The target is the gamma subunit of sarcosine oxidase from Pseudomonadota, possibly just one domain of it. Its binding site combines strands with neighbouring loops, and the binder is an 81-residue minibinder.

Target sequence: MPRLAYRSPLSGAAAPLGIVGITGRGVRLIEKPLPAMIELRGDPNDERFINGAAAALGFAPPLIPCTSAAAHGWRALWSRPDGWLLVGPQGESEAKLTALKSALAGIHHVAVDVSHRAVVLELSGDNARRVLAKGCPLDLHPRAFKAGNCARTILTGQPVLIHALSDAPAYDLYIEQGLARALWLWFKEATREYAA

Starting binder: MSKEEAKEEMAKLIKELMELMLKLIDKGKFSESDPDLKRFLEVLDELKKILEENGFDKDDEAYMYYKAFRGAIRRLLRKNQ

The two are predicted to dock like this:
């Protein structure tokens, strides 16, 4: 049982990159512990799909683009017309995936554990929007992108999913694991003017 | 227009729909004469026109965006009442 001796959800995958965060004037970037993440796809106009997903999640996935919903420690981030990123507590992906597949049995869907495919960076502070604006075309003005909103977009040519956590502001950035180090290095440069 | 030109134009329209949707959500309640609503419906109709006139089928991702925004604005309008 050697694998069990040194592997637990809390000890082994907390922060895949292991990077030291960035702190500057009005800007903070940290790597978050890796959450459970599931890609869910299906027909949003099929009531059986929406009801089945809701039964497994405890809430309906959001049907309005660029919005999110949350309950019971899980979030559903609208990412595409037929797709959501589900984000939950570390270690819960297998149980949630099983619940989704059971509730959606016989209904057209995709439910895949993608926890190993992404990292999560949290960017916050009064200058966070100015930093993102250097590489992201999305209008991040508070009137256009508020807490709870999410969007799949490009940051310096790389795909990211941005979730606004607060209007202070704070954002979670969901980045493909293979691309995340390059984006972190970009953030080091993009935040250099705010260094103490 | 060519299919490539149609895809480029549709991408611009989809981006505009996203921006307008977020503005309308932020307002919460808005009149039927709201200029963002009027523009949203115009862009939605333009997207539909490009999809139909250039032979894009209903499985195309742009058509899926059209349906998603159409459904979303209907939901927002019901809540607005």
């Amino acid at each position: 049982m050697p694998r069990l001796a040194y592997r637990s959800p809390l000890s082994g995958a907390a922060a895949p990159l292991g990077i030291v965060g960035i702190t500057g004037r009005g800007v903070r970037l940290i790597e978050k512990p890796l959450p459970a993440m599931i890609e869910l796809r299906g027909d949003p106009n099929d009531e059986r799909f929406i009801n089945g997903a809701a039964a497994a999640l405890g809430f309906a996935p959001p049907l309005i683009p660029c919005t999110s919903a949350a309950a019971h420690g899980w979030r559903a981030l609208w990412s595409r017309p037929d797709g959501w990123l589900l984000v939950g507590p570390q270690g819960e992906s297998e149980a949630k995936l099983t619940a989704l597949k059971s509730a959606l049995a016989g209904i057209h869907h995709v439910a895949v554990d993608v926890s190993h495919r992404a990292v999560v960076l949290e960017l916050s502070g009064d200058n966070a929007r100015r930093v993102l604006a250097k590489g992201c075309p999305l209008d991040l003005h508070p009137r256009a992108f508020k807490a709870g909103n999410c969007a799949r977009t490009i940051l310096t040519g790389q795909p990211v999913l941005i979730h606004a956590l607060s209007d202070a502001p704070a954002y979670d950035l969901y980045i493909e694991q293979g691309l995340a180090r390059a984006l972190w290095l970009w953030f080091k440069e993009a935040t250099r003017e705010y260094a103490a | 227009m060519s299919k490539e030109e149609a895809k480029e134009e549709m991408a611009k329209l989809i981006k505009e729909l996203m921006e307008l949707m977020l503005k309308l959500i932020d307002k919460g309640k808005f009149s039927e004469s709201d200029p963002d609503l009027k523009r949203f419906l115009e862009v939605l109709d333009e997207l539909k026109k490009i999809l139909e006139e250039n032979g894009f089928d209903k499985d195309d991702e742009a058509y899926m965006y059209y349906k998603a925004f159409r459904g979303a604005i209907r939901r927002l309008l019901r809540k607005n009442q």

Initially, binder helix 1 lies against target I64, C66, A144, K146 and N149, while helix 3 covers target L63 to P65, W78 and R80 to D82. All structures and outcomes here are computed by a model, not measured in a lab. Each mutant is made from, and compared with, the best design so far: the incumbent.

## Mutant 1: R75T

What does R75T do in helix 3?

Prediction: The modelled interface holds about steady, and the starting design stays. Threonine gives up arginine's packing against target L63, while binder K15 picks up target P137. The long side chain seems dispensable here.

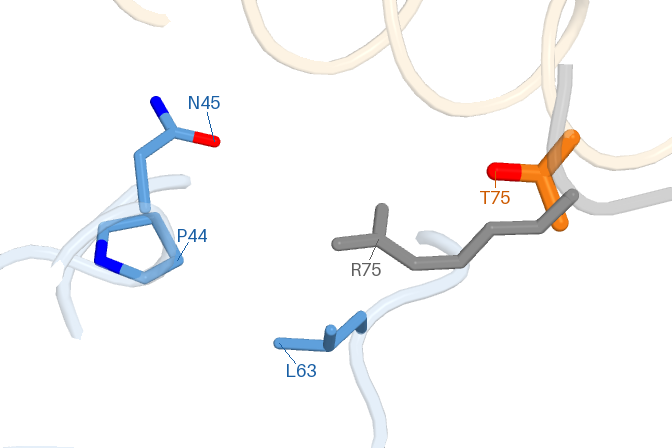
R75T near target P44, N45 and L63, with the old side chain gray, the new one orange and target residues blue. Only one of the repeated predictions is pictured each time, with dashes for its possible hydrogen bonds; a bond that most other predictions lack is treated as absent in the text.

## Mutant 2: A68Q

How does A68Q fare in the same helix?

Prediction: Predicted affinity is far lower. Alanine rests against target P81, and with glutamine the binder cannot be placed reliably. Space is probably tight.

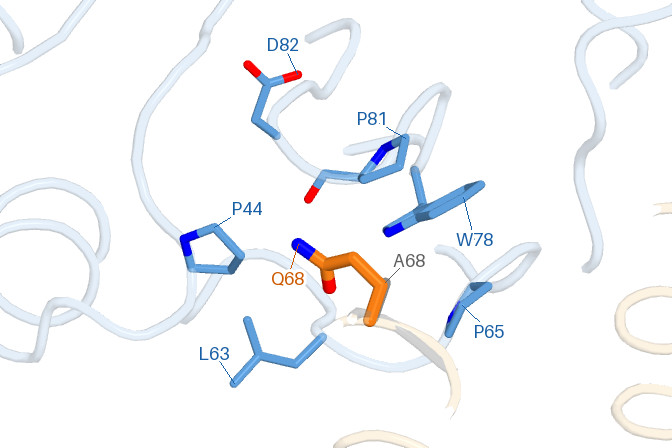
A68Q laid onto the earlier pose, near target P65, W78 and P81.

## Mutant 3: A68F+F69W

What about the aromatic pair A68F+F69W?

Prediction: The modelled interface deteriorates sharply. The original residues meet target P81 and P65, respectively, but the mutant has no dependable pose. Crowding is plausible, though neither edit can be blamed alone.

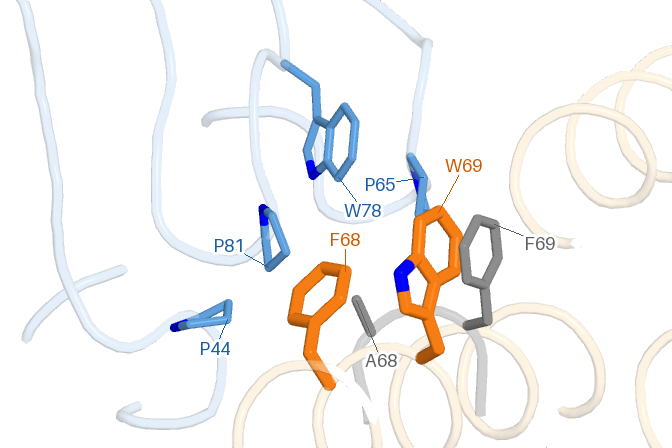
A68F+F69W with target P65, W78 and P81.

## Mutant 4: K15L+K23R

What happens in helix 1 with K15L+K23R?

Prediction: Predicted affinity increases greatly, making this the incumbent. K15 only grazed target P137, whereas leucine packs against both P137 and L138, a nonpolar patch suited to it. R23 reaches target A144, where lysine had no lasting contact.

Binder E19 also gains a hydrogen bond to the target's D139 backbone, and binder L22 meets target F145. The edits' separate contributions are unknown.

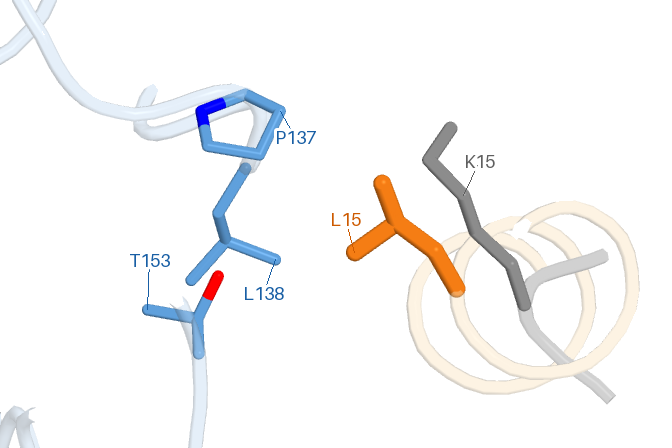
K15L beside target P137, L138 and T153.

## Mutant 5: M18F

How does helix 1 respond to M18F?

Prediction: The mutant is inferior by the score. Phenylalanine keeps methionine's contact with target C66 and adds W78. However, binder E61 loses a salt bridge to target R152, and binder L15 leaves target L138. The rigid ring may displace its neighbours.

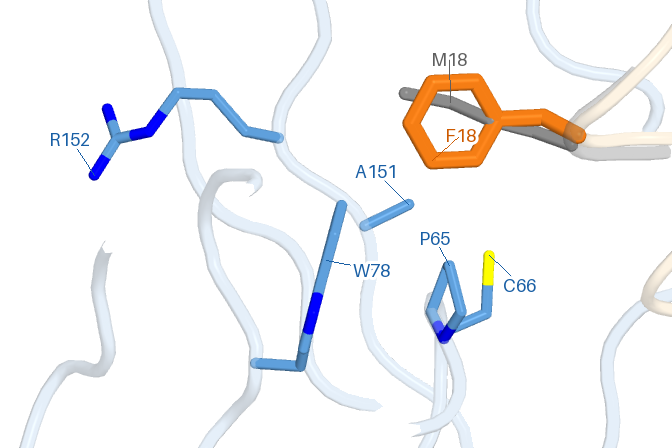
M18F among target C66, W78 and R152.

## Mutant 6: Y65A

What follows from Y65A in helix 3?

Prediction: Predicted affinity decreases steeply. Tyrosine lies against target W78 and P81, and without it no convincing pose emerges. Alanine probably cannot replace the broad surface that suits those rings.

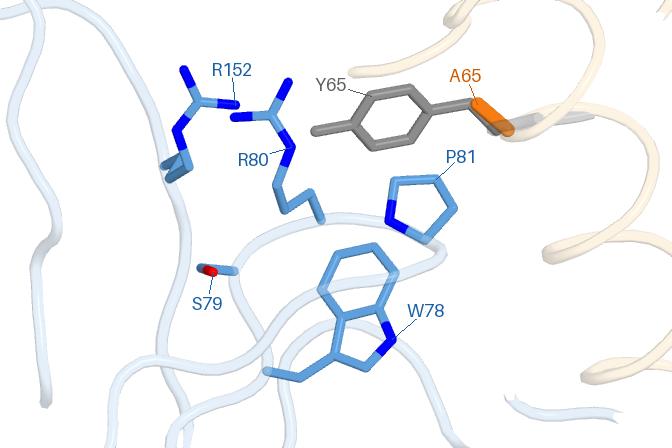
Y65A laid onto the earlier pose, near target W78, P81 and R152.

## Mutant 7: D26N

Does D26N, from acid to amide, matter in helix 1?

Prediction: The modelled interface improves, and the edit is carried forward. Aspartate formed a salt bridge with target K146. Asparagine trades it for hydrogen bonds to target N149 and the A144 backbone, while its own backbone bonds to K146. The amide can donate hydrogen bonds, which may explain the gain. Binder R23 also forms a salt bridge with target D139.

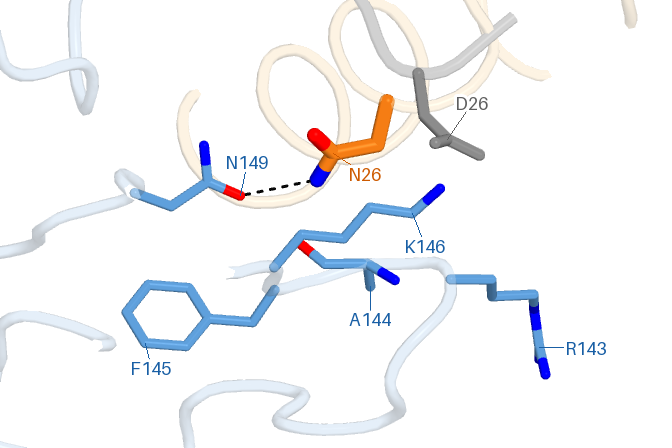
D26N with target A144, K146 and N149.

## Mutant 8: A72V

What is the effect of A72V in helix 3?

Prediction: Predicted affinity is lower. Valine touches target P65 as alanine did, but binder R75 loses target L63 and I64. Since R75T was tolerated earlier, that loss may be a symptom of crowding more than the cause of the decline.

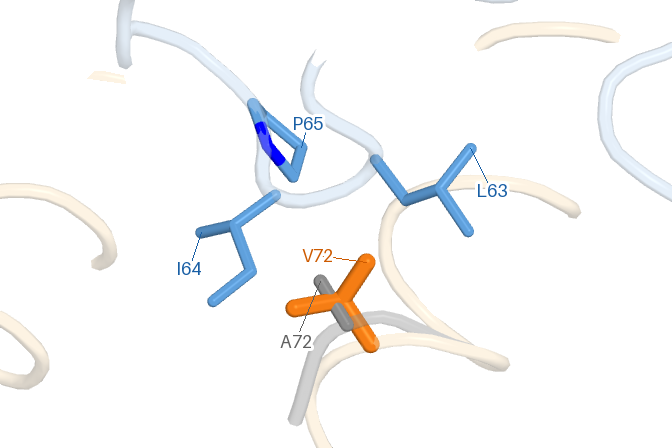
A72V beside target L63, I64 and P65.

## Mutant 9: N26E+E61Y

Where does N26E+E61Y, spanning both contact helices, lead?

Prediction: The modelled interface deteriorates. Glutamate loses N26's hydrogen bonds, and tyrosine exchanges the salt bridge to target R80 for packing against target R152, T153 and I154. The binder sits differently, and either edit could be responsible.

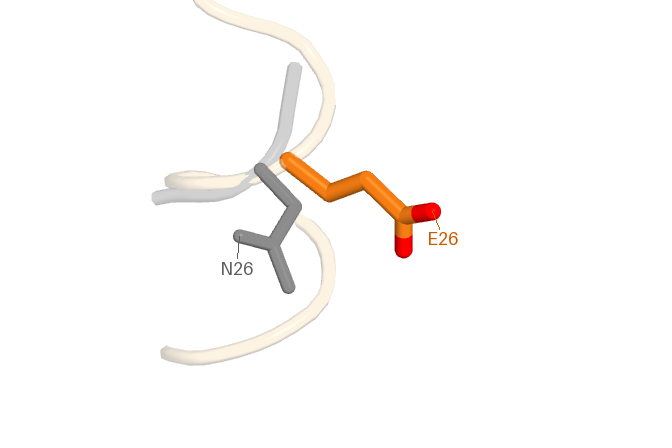
N26E, with the old binder laid onto the new pose and no target residue close enough to draw.

## Mutant 10: L15Y+A72K

How does L15Y+A72K compare?

Prediction: It is far inferior by the score. Position 15 moves from target P137 to T153. Lysine keeps target P65, adds L63 and I64, and bonds to the L63 backbone, while binder R75 loses that loop. The larger side chains may gain contacts at the expense of overall fit.

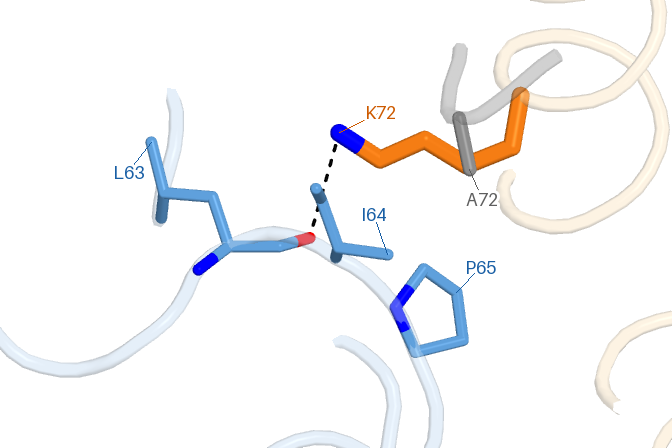
A72K against target L63, I64 and P65.

## Mutant 11: L22W+R75W

What do the tryptophans of L22W+R75W bring?

Prediction: Predicted affinity is much lower. W22 retains leucine's target partners C66, F145 and N149, adds L138 and A151, and bonds to the C66 backbone. W75 keeps target I64 but loses L63. These contacts do not readily explain so large a drop.

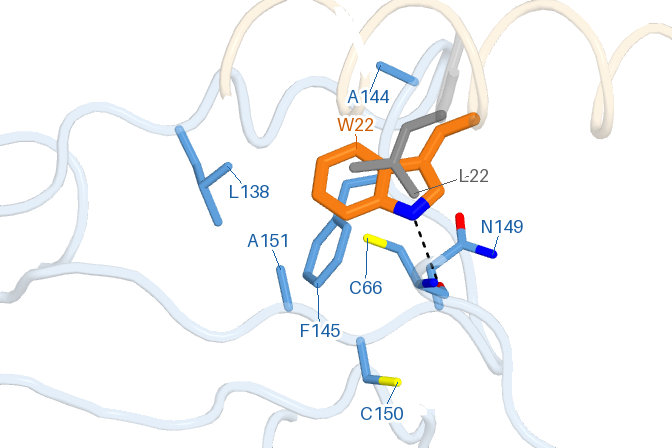
L22W among target C66, L138, F145 and N149.

## Mutant 12: E19N

What comes of E19N in helix 1?

Prediction: Predicted affinity is higher, giving a new incumbent. Asparagine preserves the hydrogen bond to the target's D139 backbone and also packs against that residue. A shorter, neutral side chain probably sits more comfortably beside the acidic aspartate.

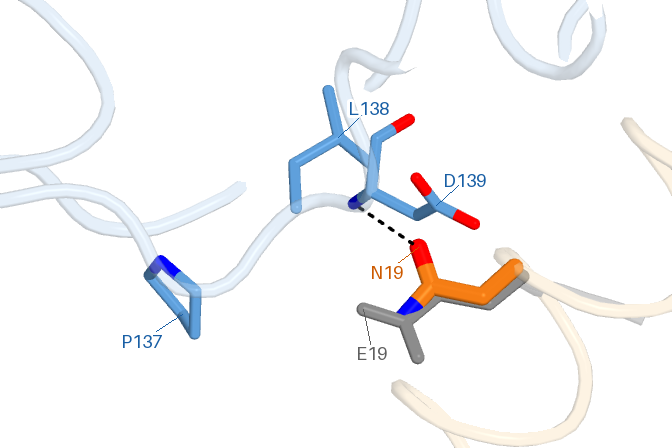
E19N beside target P137, L138 and D139.

## Mutant 13: L22A+R23W

How do the neighbouring edits L22A+R23W play out?

Prediction: Predicted affinity decreases. Alanine hardly reaches the target surface around C66 and N149 that leucine covered. Tryptophan lies against target R143 and A144 but lacks arginine's salt bridge to D139. Binder N26 also loses its bond to target A144. Any of these losses could contribute.

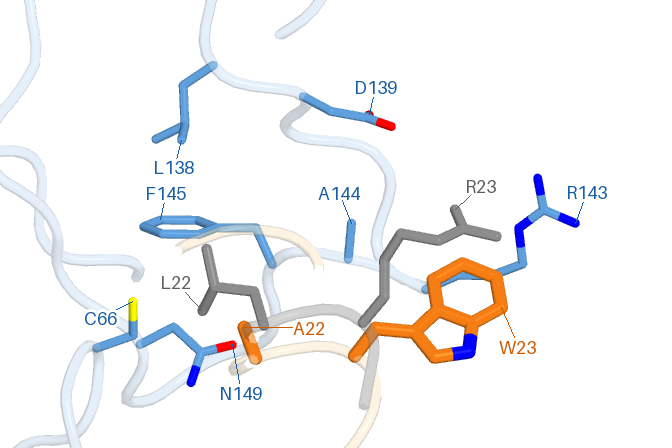
L22A+R23W with target C66, D139, R143 and A144.

## Mutant 14: N19F

What if N19F puts a ring in place of the amide?

Prediction: The result is inferior by the score. Phenylalanine touches target L138 but cannot hydrogen-bond to the D139 backbone, and binder L15 slips off target P137. Both glutamate and asparagine made that bond, suggesting it matters.

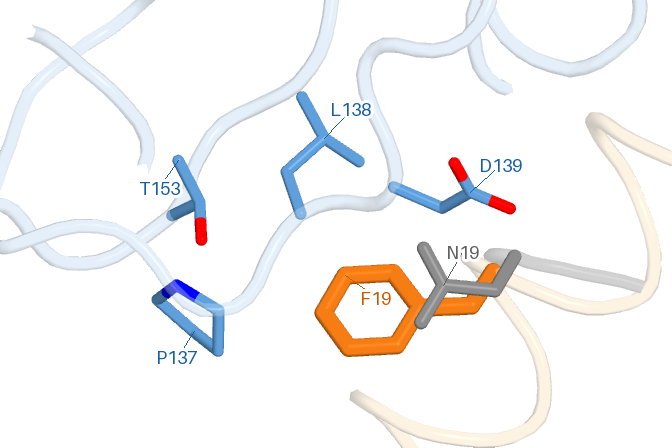
N19F near target P137, L138 and D139.

## Mutant 15: K7I

Does K7I, early in helix 1, change anything?

Prediction: Predicted affinity is essentially unchanged, and the incumbent stays. Neither residue makes lasting contact with the target.

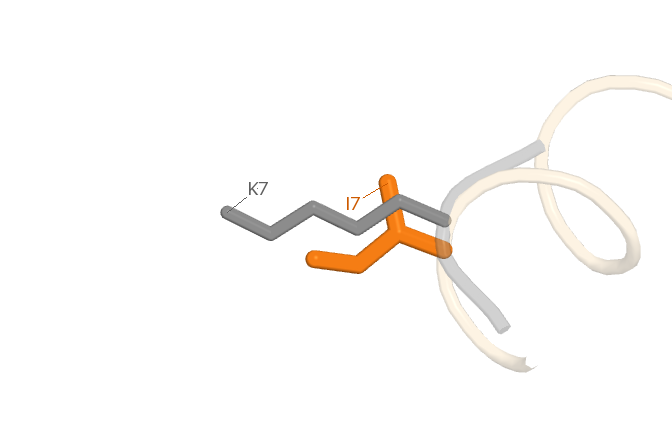
K7I, with no target residue near enough to draw.

## Mutant 16: D59S

And D59S, in a binder loop?

Prediction: The mutant is about level by the score and is not kept. Like aspartate, serine has no steady partner on the target.

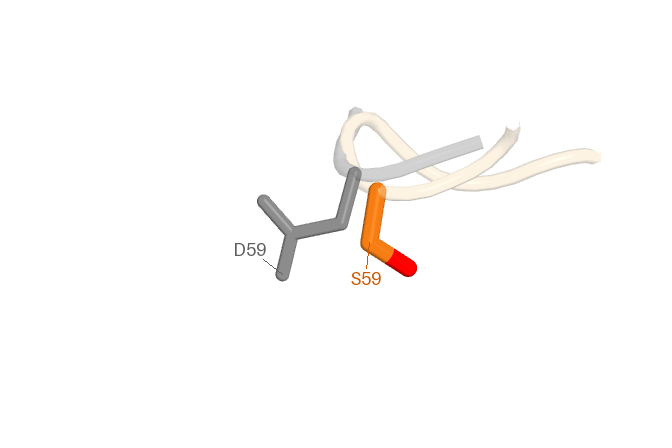
D59S, with no target residue within drawing range.

## Mutant 17: M18Q

What does the polar edit M18Q do?

Prediction: The modelled interface is about as good as before, so methionine stays. Glutamine keeps the packing against target C66 and A151 and bonds to the R152 backbone. Binder N19 gains a bond to the target's P137 backbone, while binder L15 loses that proline. Gains and losses may cancel.

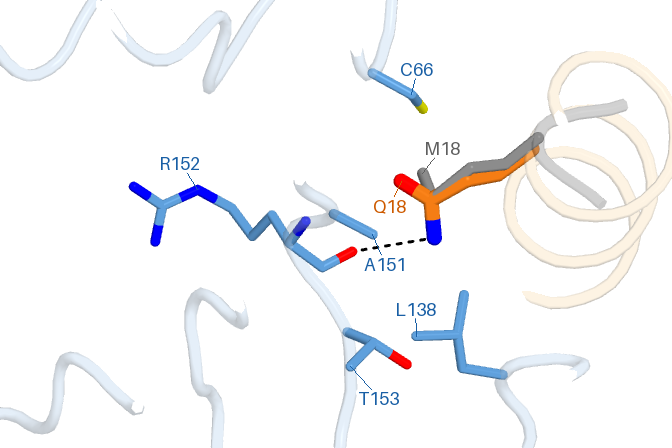
M18Q with target C66, A151 and R152.

## What this target wants

The best design carries K15L+E19N+K23R+D26N. Its predicted affinity is far higher than the starting binder's, and its interface is modelled with confidence.

Final binder: MSKEEAKEEMAKLILELMNLMLRLINKGKFSESDPDLKRFLEVLDELKKILEENGFDKDDEAYMYYKAFRGAIRRLLRKNQ

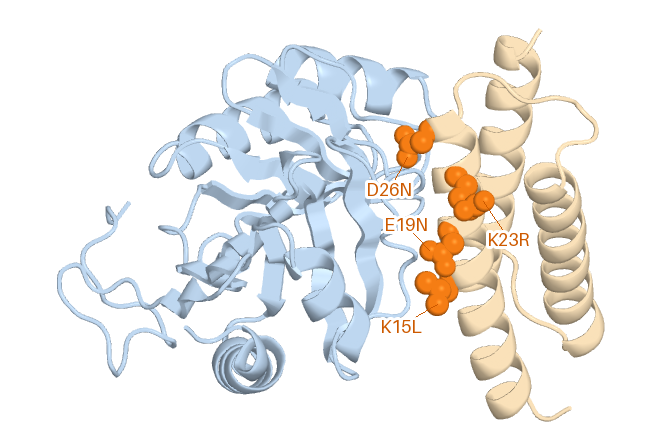
The final complex, with the target pale blue, the binder pale orange and side chains that differ from the start as orange spheres.

On binder helix 1, the predictions favor leucines at 15 and 22, facing target P137 and the C66/F145 patch, and arginine at 23, paired with target D139, although these positions were only edited in combinations. Single edits support asparagine over an acid at 19 and 26, where it bonds to the target's loop backbone. Position 18 accepts flexible methionine or glutamine.

On helix 3, they favor aromatic Y65 against target W78 and P81, and small alanines at 68 and 72 against the target's prolines. The best design also keeps F69 on target P65 and E61 paired with target R80 and R152, neither tested alone.

The main thing to avoid is extra bulk within the interface, including phenylalanine at 18 or 19. Larger side chains often touch more of this target while predicted affinity falls.